# Mutating a minibinder against a DUF600 family protein from Paracoccaceae

Target sequence: MSEMADLIGAIVGNHKAFEGPWVTFSLVIGFDKDGDPDNSYGYLYKPDGDFEAITAGLRTVRPAMAAYLRSVYSDGPRPLKMLIQFDRTSGRFNVQFEDKDPKCWAVTPADIYGFIESLRPKFEP

Starting binder sequence: MSDNLSPEEIERLFRAADELAAGIAEAQRERGEDIPEAAIEVLLYQYLGKGGGDDEAFAAFLADYGPEEVVSSRSMSAEEALARLTDYLRSLR

Backbone model:
């Protein structure tokens, strides 16, 4: 099983919101100075268009995250943040790394209404 | 893993909660409608990762400082702790 498949499985298996209906999720993961996950936040999106907040179990995802980063992030294992997006029906995923800007994918109360839709996964051919 | 938050961690959580409550109230006032609870939860997840670290530290915080219910620190998950802090923040409006 691929390193990303293991990581997605750890995320989905750790949060009770995934026990209900869902189609996609988007999850931001931040890292500490040692390259370990130290925060996470995001949304799952339901078939009816509704959404729920999610987070990763940081200790639970740590081994799968380390394996994934070793497989793809060649110039040092120190991204600042990562966005993971997954579509349950197609099995497609998208991963983006941010190495420098701590405000990337950050949300404030002022941005809160738009942030939910800005994170909604869009998978293009 | 952590049994209790340090004084510095506690101070950061109170300050973050106050800032978040003020921002939520202003956003609701400007829009004239309630912010979805899931959006409040995401704001809390984002703050707590930077201020508190992990789910166990957050659960300990709510067990000691939850405003509305007696809560056993040994039995509260991070998900339960987040729900209660969200409810507390909404109750301040």
């Amino acid at each position: 099983m691929s390193e990303m498949a293991d990581l997605i499985g750890a995320i989905v298996g750790n949060h009770k919101a995934f026990e209900g209906p869902w189609v996609t999720f988007s999850l931001v993961i931040g890292f500490d100075k040692d390259g370990d996950p130290d925060n996470s936040y995001g949304y799952l999106y339901k078939p009816d268009g509704d959404f729920e907040a999610i987070t990763a179990g940081l200790r639970t995802v740590r081994p799968a995250m380390a394996a994934y980063l070793r497989s793809v992030y060649s110039d040092g294992p120190r991204p600042l943040k990562m966005l993971i997006q997954f579509d349950r029906t197609s099995g497609r995923f998208n991963v983006q790394f941010e190495d420098k800007d701590p405000k990337c994918w950050a949300v404030t109360p002022a941005d809160i209404y738009g942030f939910i839709e800005s994170l909604r996964p869009k998978f293009e051919p | 893993m952590s049994d209790n938050l340090s004084p510095e961690e506690i101070e950061r959580l109170f300050r973050a909660a106050d800032e978040l409550a003020a921002g939520i109230a202003e956003a609701q006032r400007e829009r004239g409608e309630d912010i979805p609870e899931a959006a409040i939860e995401v704001l809390l997840y984002q703050y707590l990762g930077k201020g508190g670290g992990d789910d166990e530290a957050f659960a300990a915080f709510l067990a000691d400082y939850g405003p509305e219910e007696v809560v056993s620190s040994r039995s509260m998950s991070a998900e339960e702790a987040l729900a209660r802090l969200t409810d507390y923040l909404r109750s301040l409006r």

All structures and outcomes described here were predicted by a computer model, and none has been tested experimentally.

1. The first round made L20F/A38W in the binder. L20, in helix 1, had rested on target P109, and A38, in helix 2, on target F51, E52 and A53. Computed binding went down, and the model could not place the variant reliably. Either larger ring may have crowded a close fit, so the starting design stayed.

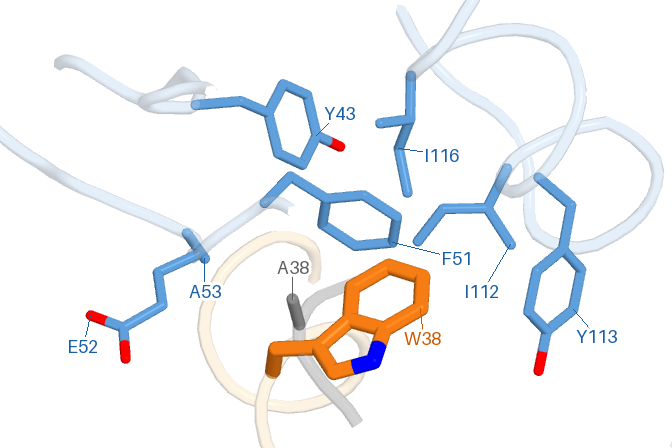
Binder A38W near target F51, E52 and A53, with the old side chain in gray, the new one in orange and target residues in blue. In every panel, a dashed line is a polar contact in that particular model; the discussion ignores those that don't recur across predictions.

2. L20R/L43V changed two leucines that shared target P109, with L43 of helix 2 also touching target V107, T108 and I112. The pair was predicted to be harmful and gave no dependable complex. Arginine brings charge to a largely nonpolar patch and valine shortens the reach into it, and either could have been costly.

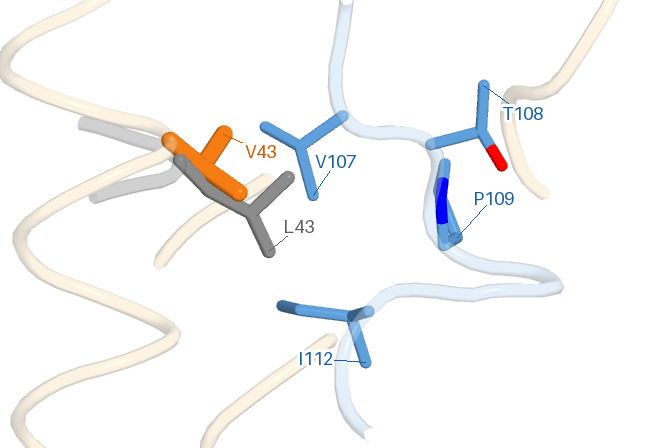
Binder L43V beside target V107, T108, P109 and I112.

3. In R31P/Q46T, the binder's helix 1 arginine had lain against target Y113, while its helix 2 glutamine had hydrogen bonded to target Y41 and the V107 backbone and touched A106. The variant came out behind in the prediction, with its position uncertain. Proline may have disturbed the helix, and threonine is probably too short to make the same bonds.

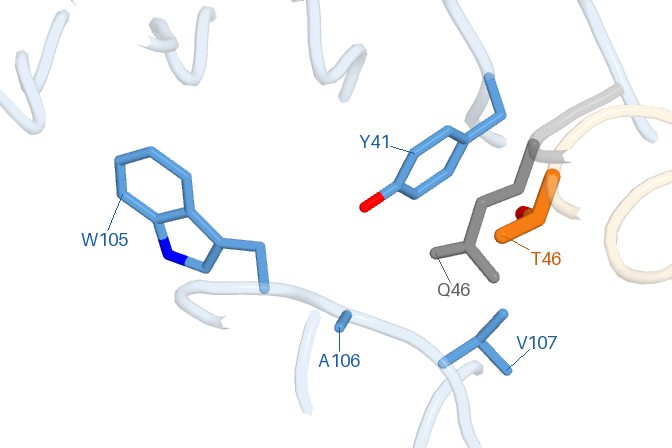
Binder Q46T with target Y41, W105, A106 and V107.

4. M1Q/Q46I replaced the same hydrogen-bonding glutamine, along with the binder's first residue, which had no lasting target contact. Computed binding was about unchanged, and the starting design was retained. I46 sat against target Y41 and V107 without the hydrogen bonds. Binder Y47 gained target P109, while binder A38 lost target A53 and binder Y45 lost target I54. Nonpolar contact apparently could stand in for the polar bonds.

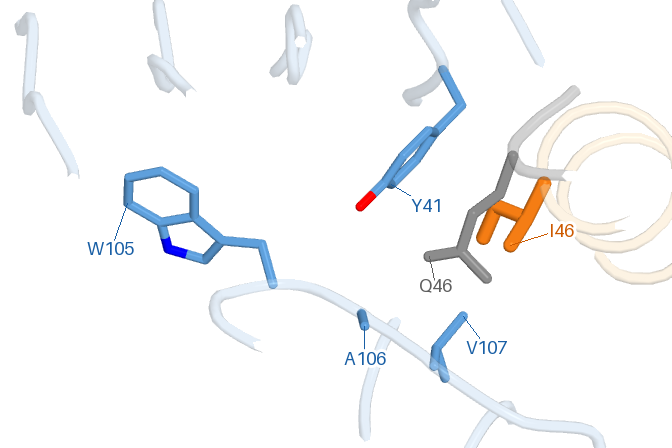
Binder Q46I next to target Y41, A106 and V107.

5. Next came A27V/R31F/D34M/G49N. Binder R31 had leaned on target Y113, and the others made only glancing contacts: A27 with target P109, loop residue D34 with target Y113, and G49 of helix 2 with target D38 and N39. The set was predicted to be damaging, and no clear binding arrangement emerged. Asparagine might not fit where glycine approached the target, but it was not tested alone.

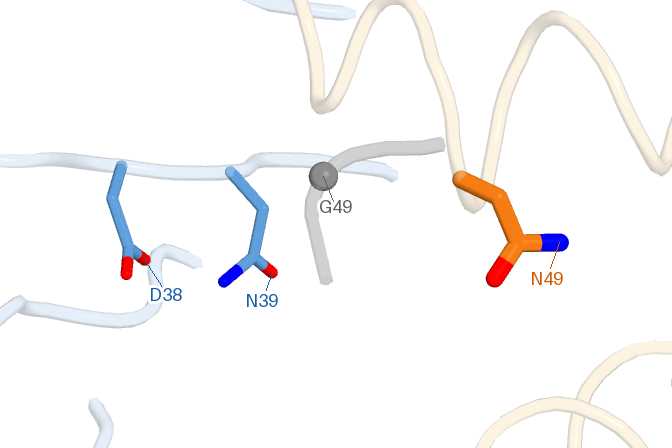
Binder G49N near target D38 and N39, with the variant overlaid on the earlier design's pose.

6. I24R/A38I/L43P/E56R spanned three binder helices. I24 had grazed target P109, A38 had met target F51 to A53, L43 had covered the target patch around V107 and I112, and E56 had formed a salt bridge with target R59. The variant was inferior by the score and could not be positioned with confidence. Proline within helix 2 is an obvious suspect, as is a positive charge facing R59.

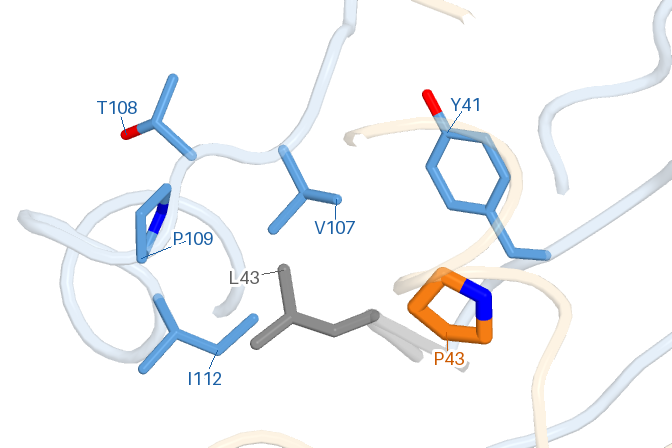
Binder L43P alongside target V107, T108, P109 and I112.

7. With A39N/Q46L, the helix 2 residues changed were an alanine touching target I112 and the glutamine bonded to target Y41 and V107. Computed binding fell, leaving no trustworthy pose. Since isoleucine had been tolerated at 46, losing the hydrogen bonds seems an insufficient explanation. The shape of leucine or the bulk of asparagine may have mattered.

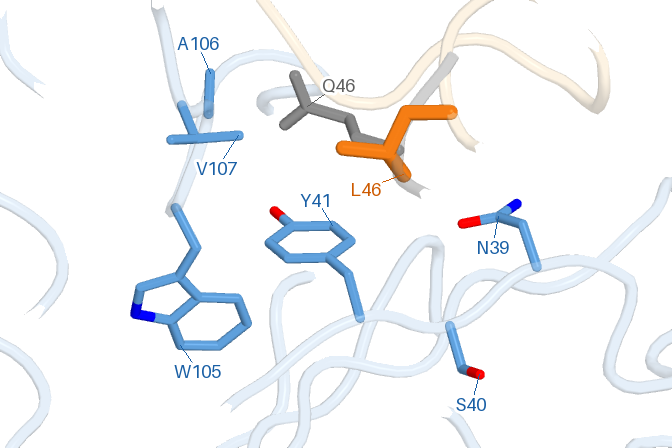
Binder Q46L among target Y41, W105, A106 and V107.

8. A39S/D64E altered that alanine against target I112 again, together with a helix 3 aspartate that made no regular target contact. This pair came out far ahead in the prediction and became the best design so far. S39 kept I112 and added a hydrogen bond to target Y43, binder I35 and Y47 both reached target P109, and E64 stayed clear of the target. A hydroxyl supplied with little added bulk is the likeliest reason, although serine was not tested by itself.

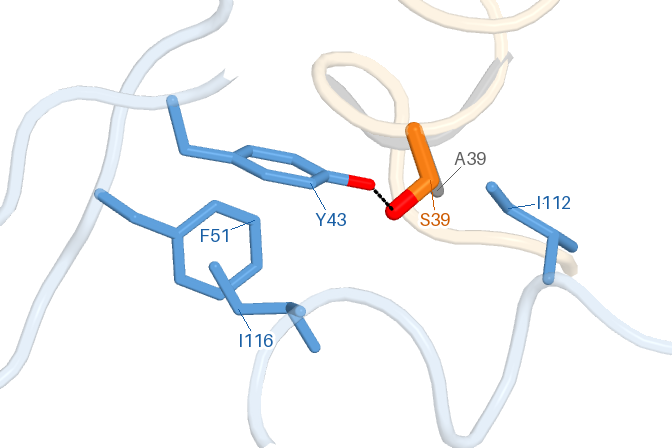
Binder A39S with target Y43, F51, I112 and I116.

9. Y45Q/E68Q was made on this new background. Binder Y45, in helix 2, had spread across target Y41, A53, I54 and T55, whereas loop residue E68 had no consistent partner. The change was predicted to be harmful. Q45 held only T55, binder V42 lost target A53, and binder I35 and Y47 left target P109. Glutamine presumably could not replace the broad face of the ring.

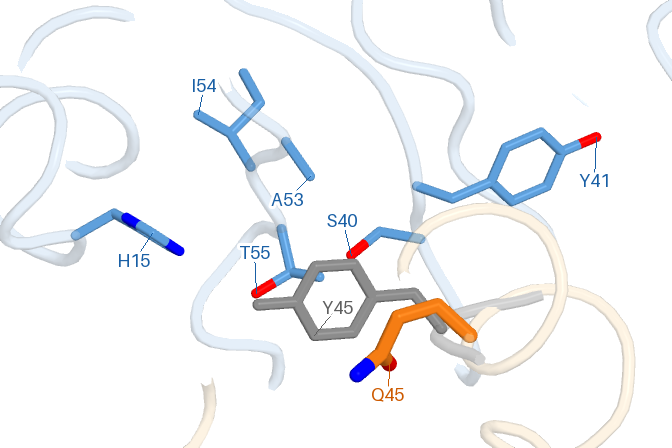
Binder Y45Q near target Y41, A53, I54 and T55.

10. Y47F/E68R removed the hydroxyl from a helix 2 tyrosine touching target P109 and reversed the charge of the binder's noncontacting E68. Computed binding dropped. Neither new residue engaged the target steadily, binder I35 lost target P109, and binder Q46 lay less closely against target V107. The hydroxyl may have helped seat the ring, though a cost from changing E68, here and in the previous round, cannot be excluded.

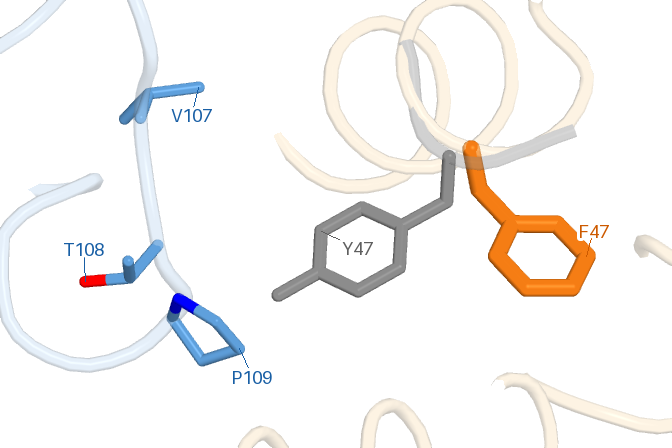
Binder Y47F beside target V107, T108 and P109.

11. G49A/S73V involved the binder glycine that skimmed target D38 and N39 and a loop serine with no persistent contact. The variant fell far behind in the prediction, and its placement was unreliable. As with asparagine earlier, any side chain at 49 may obstruct a close backbone approach, but V73 could also have contributed.

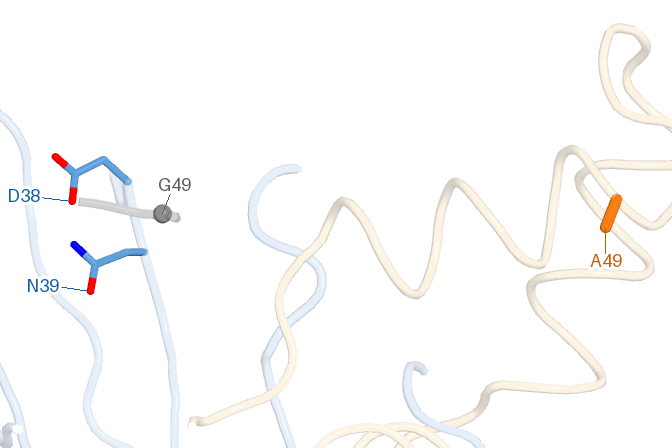
Binder G49A by target D38 and N39, with the variant superimposed on the earlier design's pose.

12. In I24W/S39Y, binder I24 had rested on target P109, and S39 had bonded to target Y43 while touching I112. The pair was predicted to be very damaging, with no convincing complex. Tyrosine has a hydroxyl too, but holds it much farther out, and both rings probably demanded more room than was available.

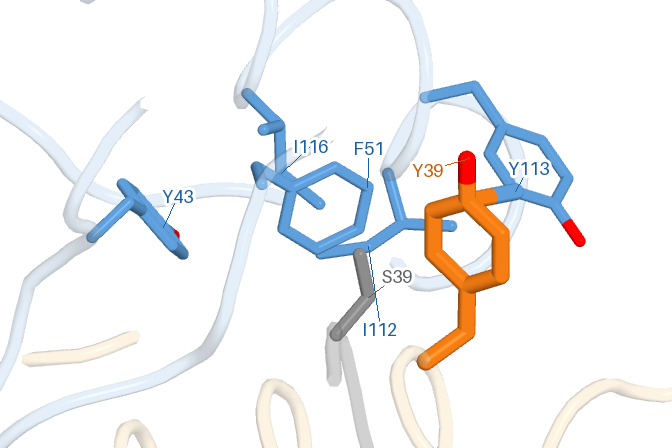
Binder S39Y amid target Y43, F51, I112 and Y113.

13. Of the binder residues changed in A16E/R31H/E37R/G51F, only R31 had a steady contact, with target Y113. Computed binding rose sharply, making this the best design so far. H31 stayed on Y113, and the other three still had no stable target partner. Binder G53 gained a backbone-to-backbone hydrogen bond with target D38, while side-chain contacts of binder E33, I35 and E41 with target Y113, P109 and A53, respectively, were lost. The new bond may have helped, but the contacts do not readily explain so large a gain or single out one mutation.

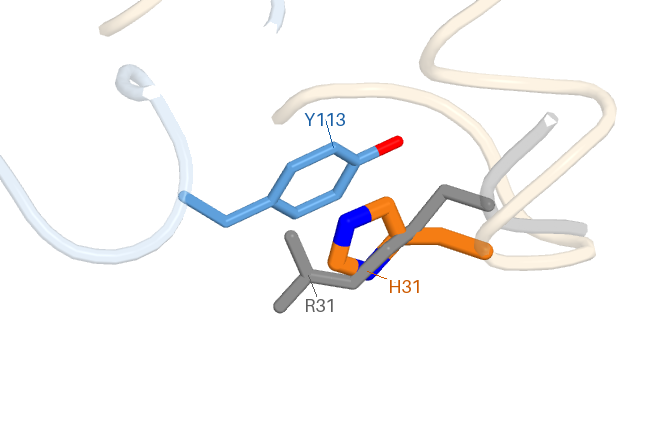
Binder R31H next to target Y113.

14. V42W/L43F, built on that design, enlarged two central residues of binder helix 2. V42 had nestled among target Y41, Y43, A53 and F115, and L43 against target V107 to P109 and I112. The result was far inferior by the score, and the model found no pose it could support. These sites were probably already well filled, so the rings may have pushed the helix away.

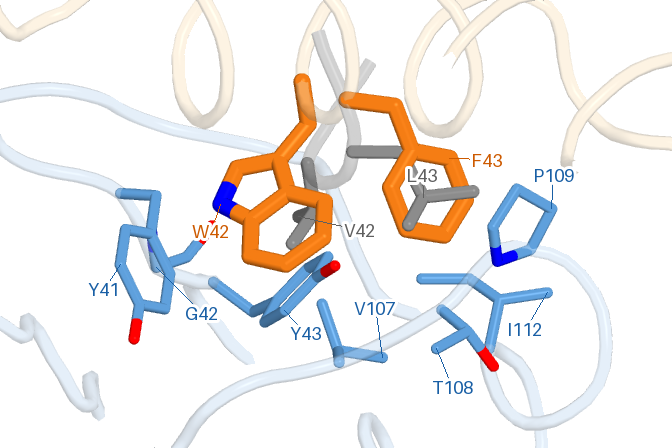
Binder V42W/L43F with target Y41, Y43, V107, P109 and I112.

15. L20M/A27L/E33K/I35V covered binder helix 1 and the following loop. L20 and A27 had touched target P109, the E33 backbone had bonded to target Y113, and I35 had lain on target I112 and Y113. Computed binding went down steeply. L27 reached both P109 and Y113, but M20 only brushed P109, V35 only brushed Y113, and K33 lost its contact. Binder P36 and Q46 gained contact with target Y113 and V107, respectively, yet the bond from binder S39 to target Y43 disappeared. The binder seems to have shifted at the expense of useful interactions.

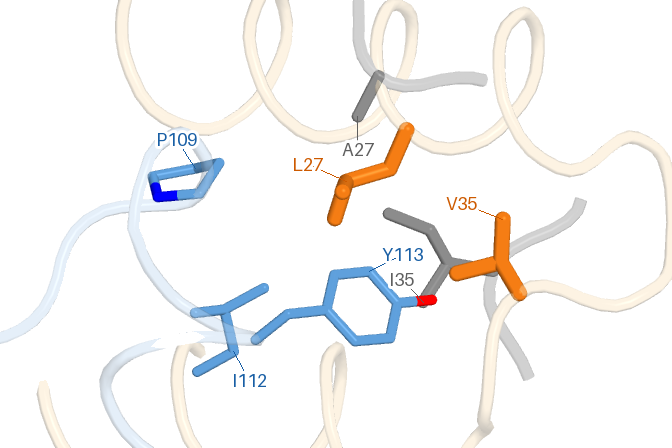
Binder A27L/I35V near target P109, I112 and Y113, with the old binder overlaid on the new pose.

16. G23V/I24W/Q46Y/E79W added bulk at four binder sites. G23 had been at the edge of target P109 and I24 against it, Q46 had bonded to target Y41 and V107, and E79 of helix 4 had paired with target K16. The set was predicted to be strongly harmful, and the binder's location became uncertain. Crowding and the loss of the salt bridge are both plausible causes.

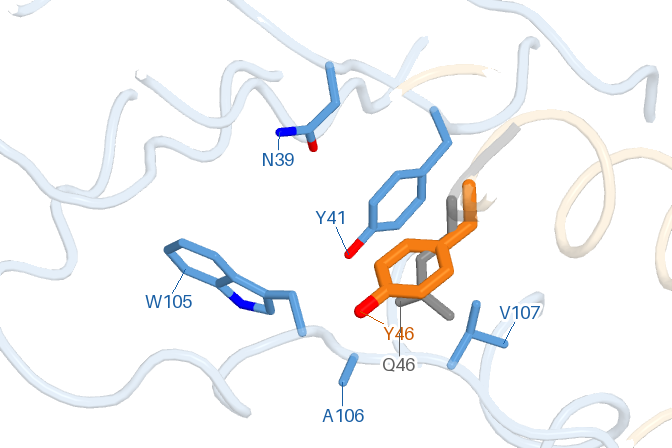
Binder Q46Y beside target N39, Y41, A106 and V107.

17. Q28D/L43N changed a binder helix 1 glutamine that lightly touched target Y113 and the leucine on target V107, T108, P109 and I112. It came out well behind in the prediction, without a credible pose. Asparagine is close to leucine in size, but burying its amide against this mostly nonpolar surface would probably be unfavorable.

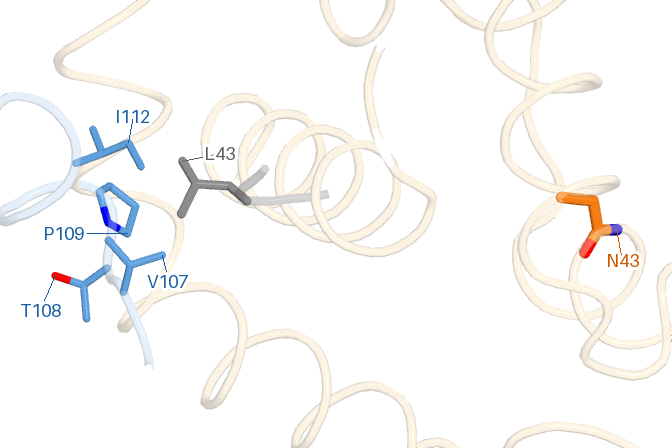
Binder L43N at target V107, T108, P109 and I112, with the variant laid over the earlier design's pose.

18. Before E33M/I35Y/P36F/Y45W, the binder's loop had met target Y113 through the E33 backbone, I112 and Y113 through I35, and F51 through P36, while Y45 covered target Y41 and A53 to T55. Computed binding declined greatly, and no arrangement was well defined. Losing proline may have loosened the loop, and the larger rings may have fitted poorly.

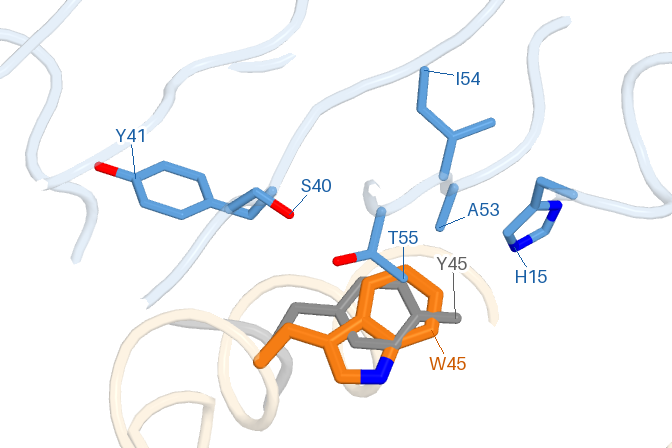
Binder Y45W with target Y41, A53, I54 and T55.

19. L43W/E79Y replaced the binder leucine on target V107 to P109 and I112, and the glutamate paired with target K16. The variant was much inferior by the score. W43 kept V107 and I112 but lost T108 and P109, and Y79 had no lasting contact. Binder E16 and E19 now met target P109 and L20 met target I112, while binder I24 left P109 and H31 and E33 left target Y113. Tryptophan may have forced helix 1 to slide, with the missing salt bridge a possible further cost.

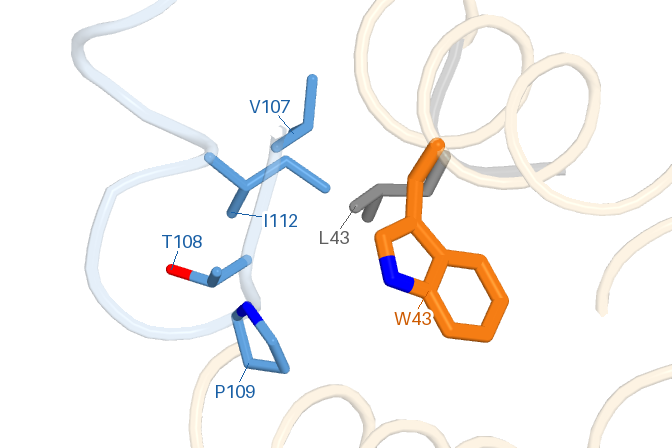
Binder L43W against target V107, T108, P109 and I112.

The best design overall came from round 13 and carried A16E/R31H/E37R/A39S/G51F/D64E. Its interface was modelled with confidence, and its predicted binding was far better than that of the starting design.

Final binder sequence: MSDNLSPEEIERLFREADELAAGIAEAQREHGEDIPRASIEVLLYQYLGKFGGDDEAFAAFLAEYGPEEVVSSRSMSAEEALARLTDYLRSLR

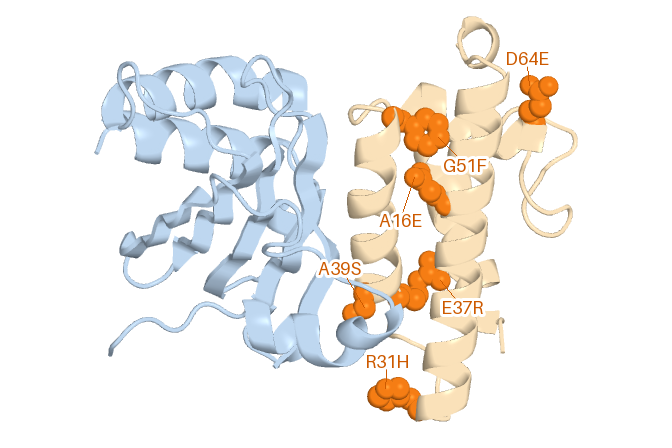
The whole final complex, with the target in pale blue, the binder in pale orange and side chains that differ from the start as orange spheres.

For this target, the predictions favor a closely fitted binder helix 2, although mutations always came in groups and single-position preferences remain inferences. That means small residues at 38, against target F51 to A53, and at 39, where serine can bond to target Y43. It also means medium aliphatic residues at 42 and 43, with valine by target Y41 and Y43 and leucine on the V107 to I112 patch, and tyrosine at 45 across target Y41 and A53 to T55. Glutamine at 46 bonds to target Y41 and V107, though isoleucine was tolerated in the starting design.

Around this core, the predictions favor nonpolar binder L20, I24 and A27 on target P109, H31 and I35 by target Y113, and P36 on target F51. Binder G49 and G53 offer backbone hydrogen bonds to target N39 and D38, and E79 offers a negative charge to target K16. The changes to avoid appear to be large rings at 24, 38, 39, 42 or 43, a shorter or polar residue at 43, any side chain at 49, and proline within the contacting helices.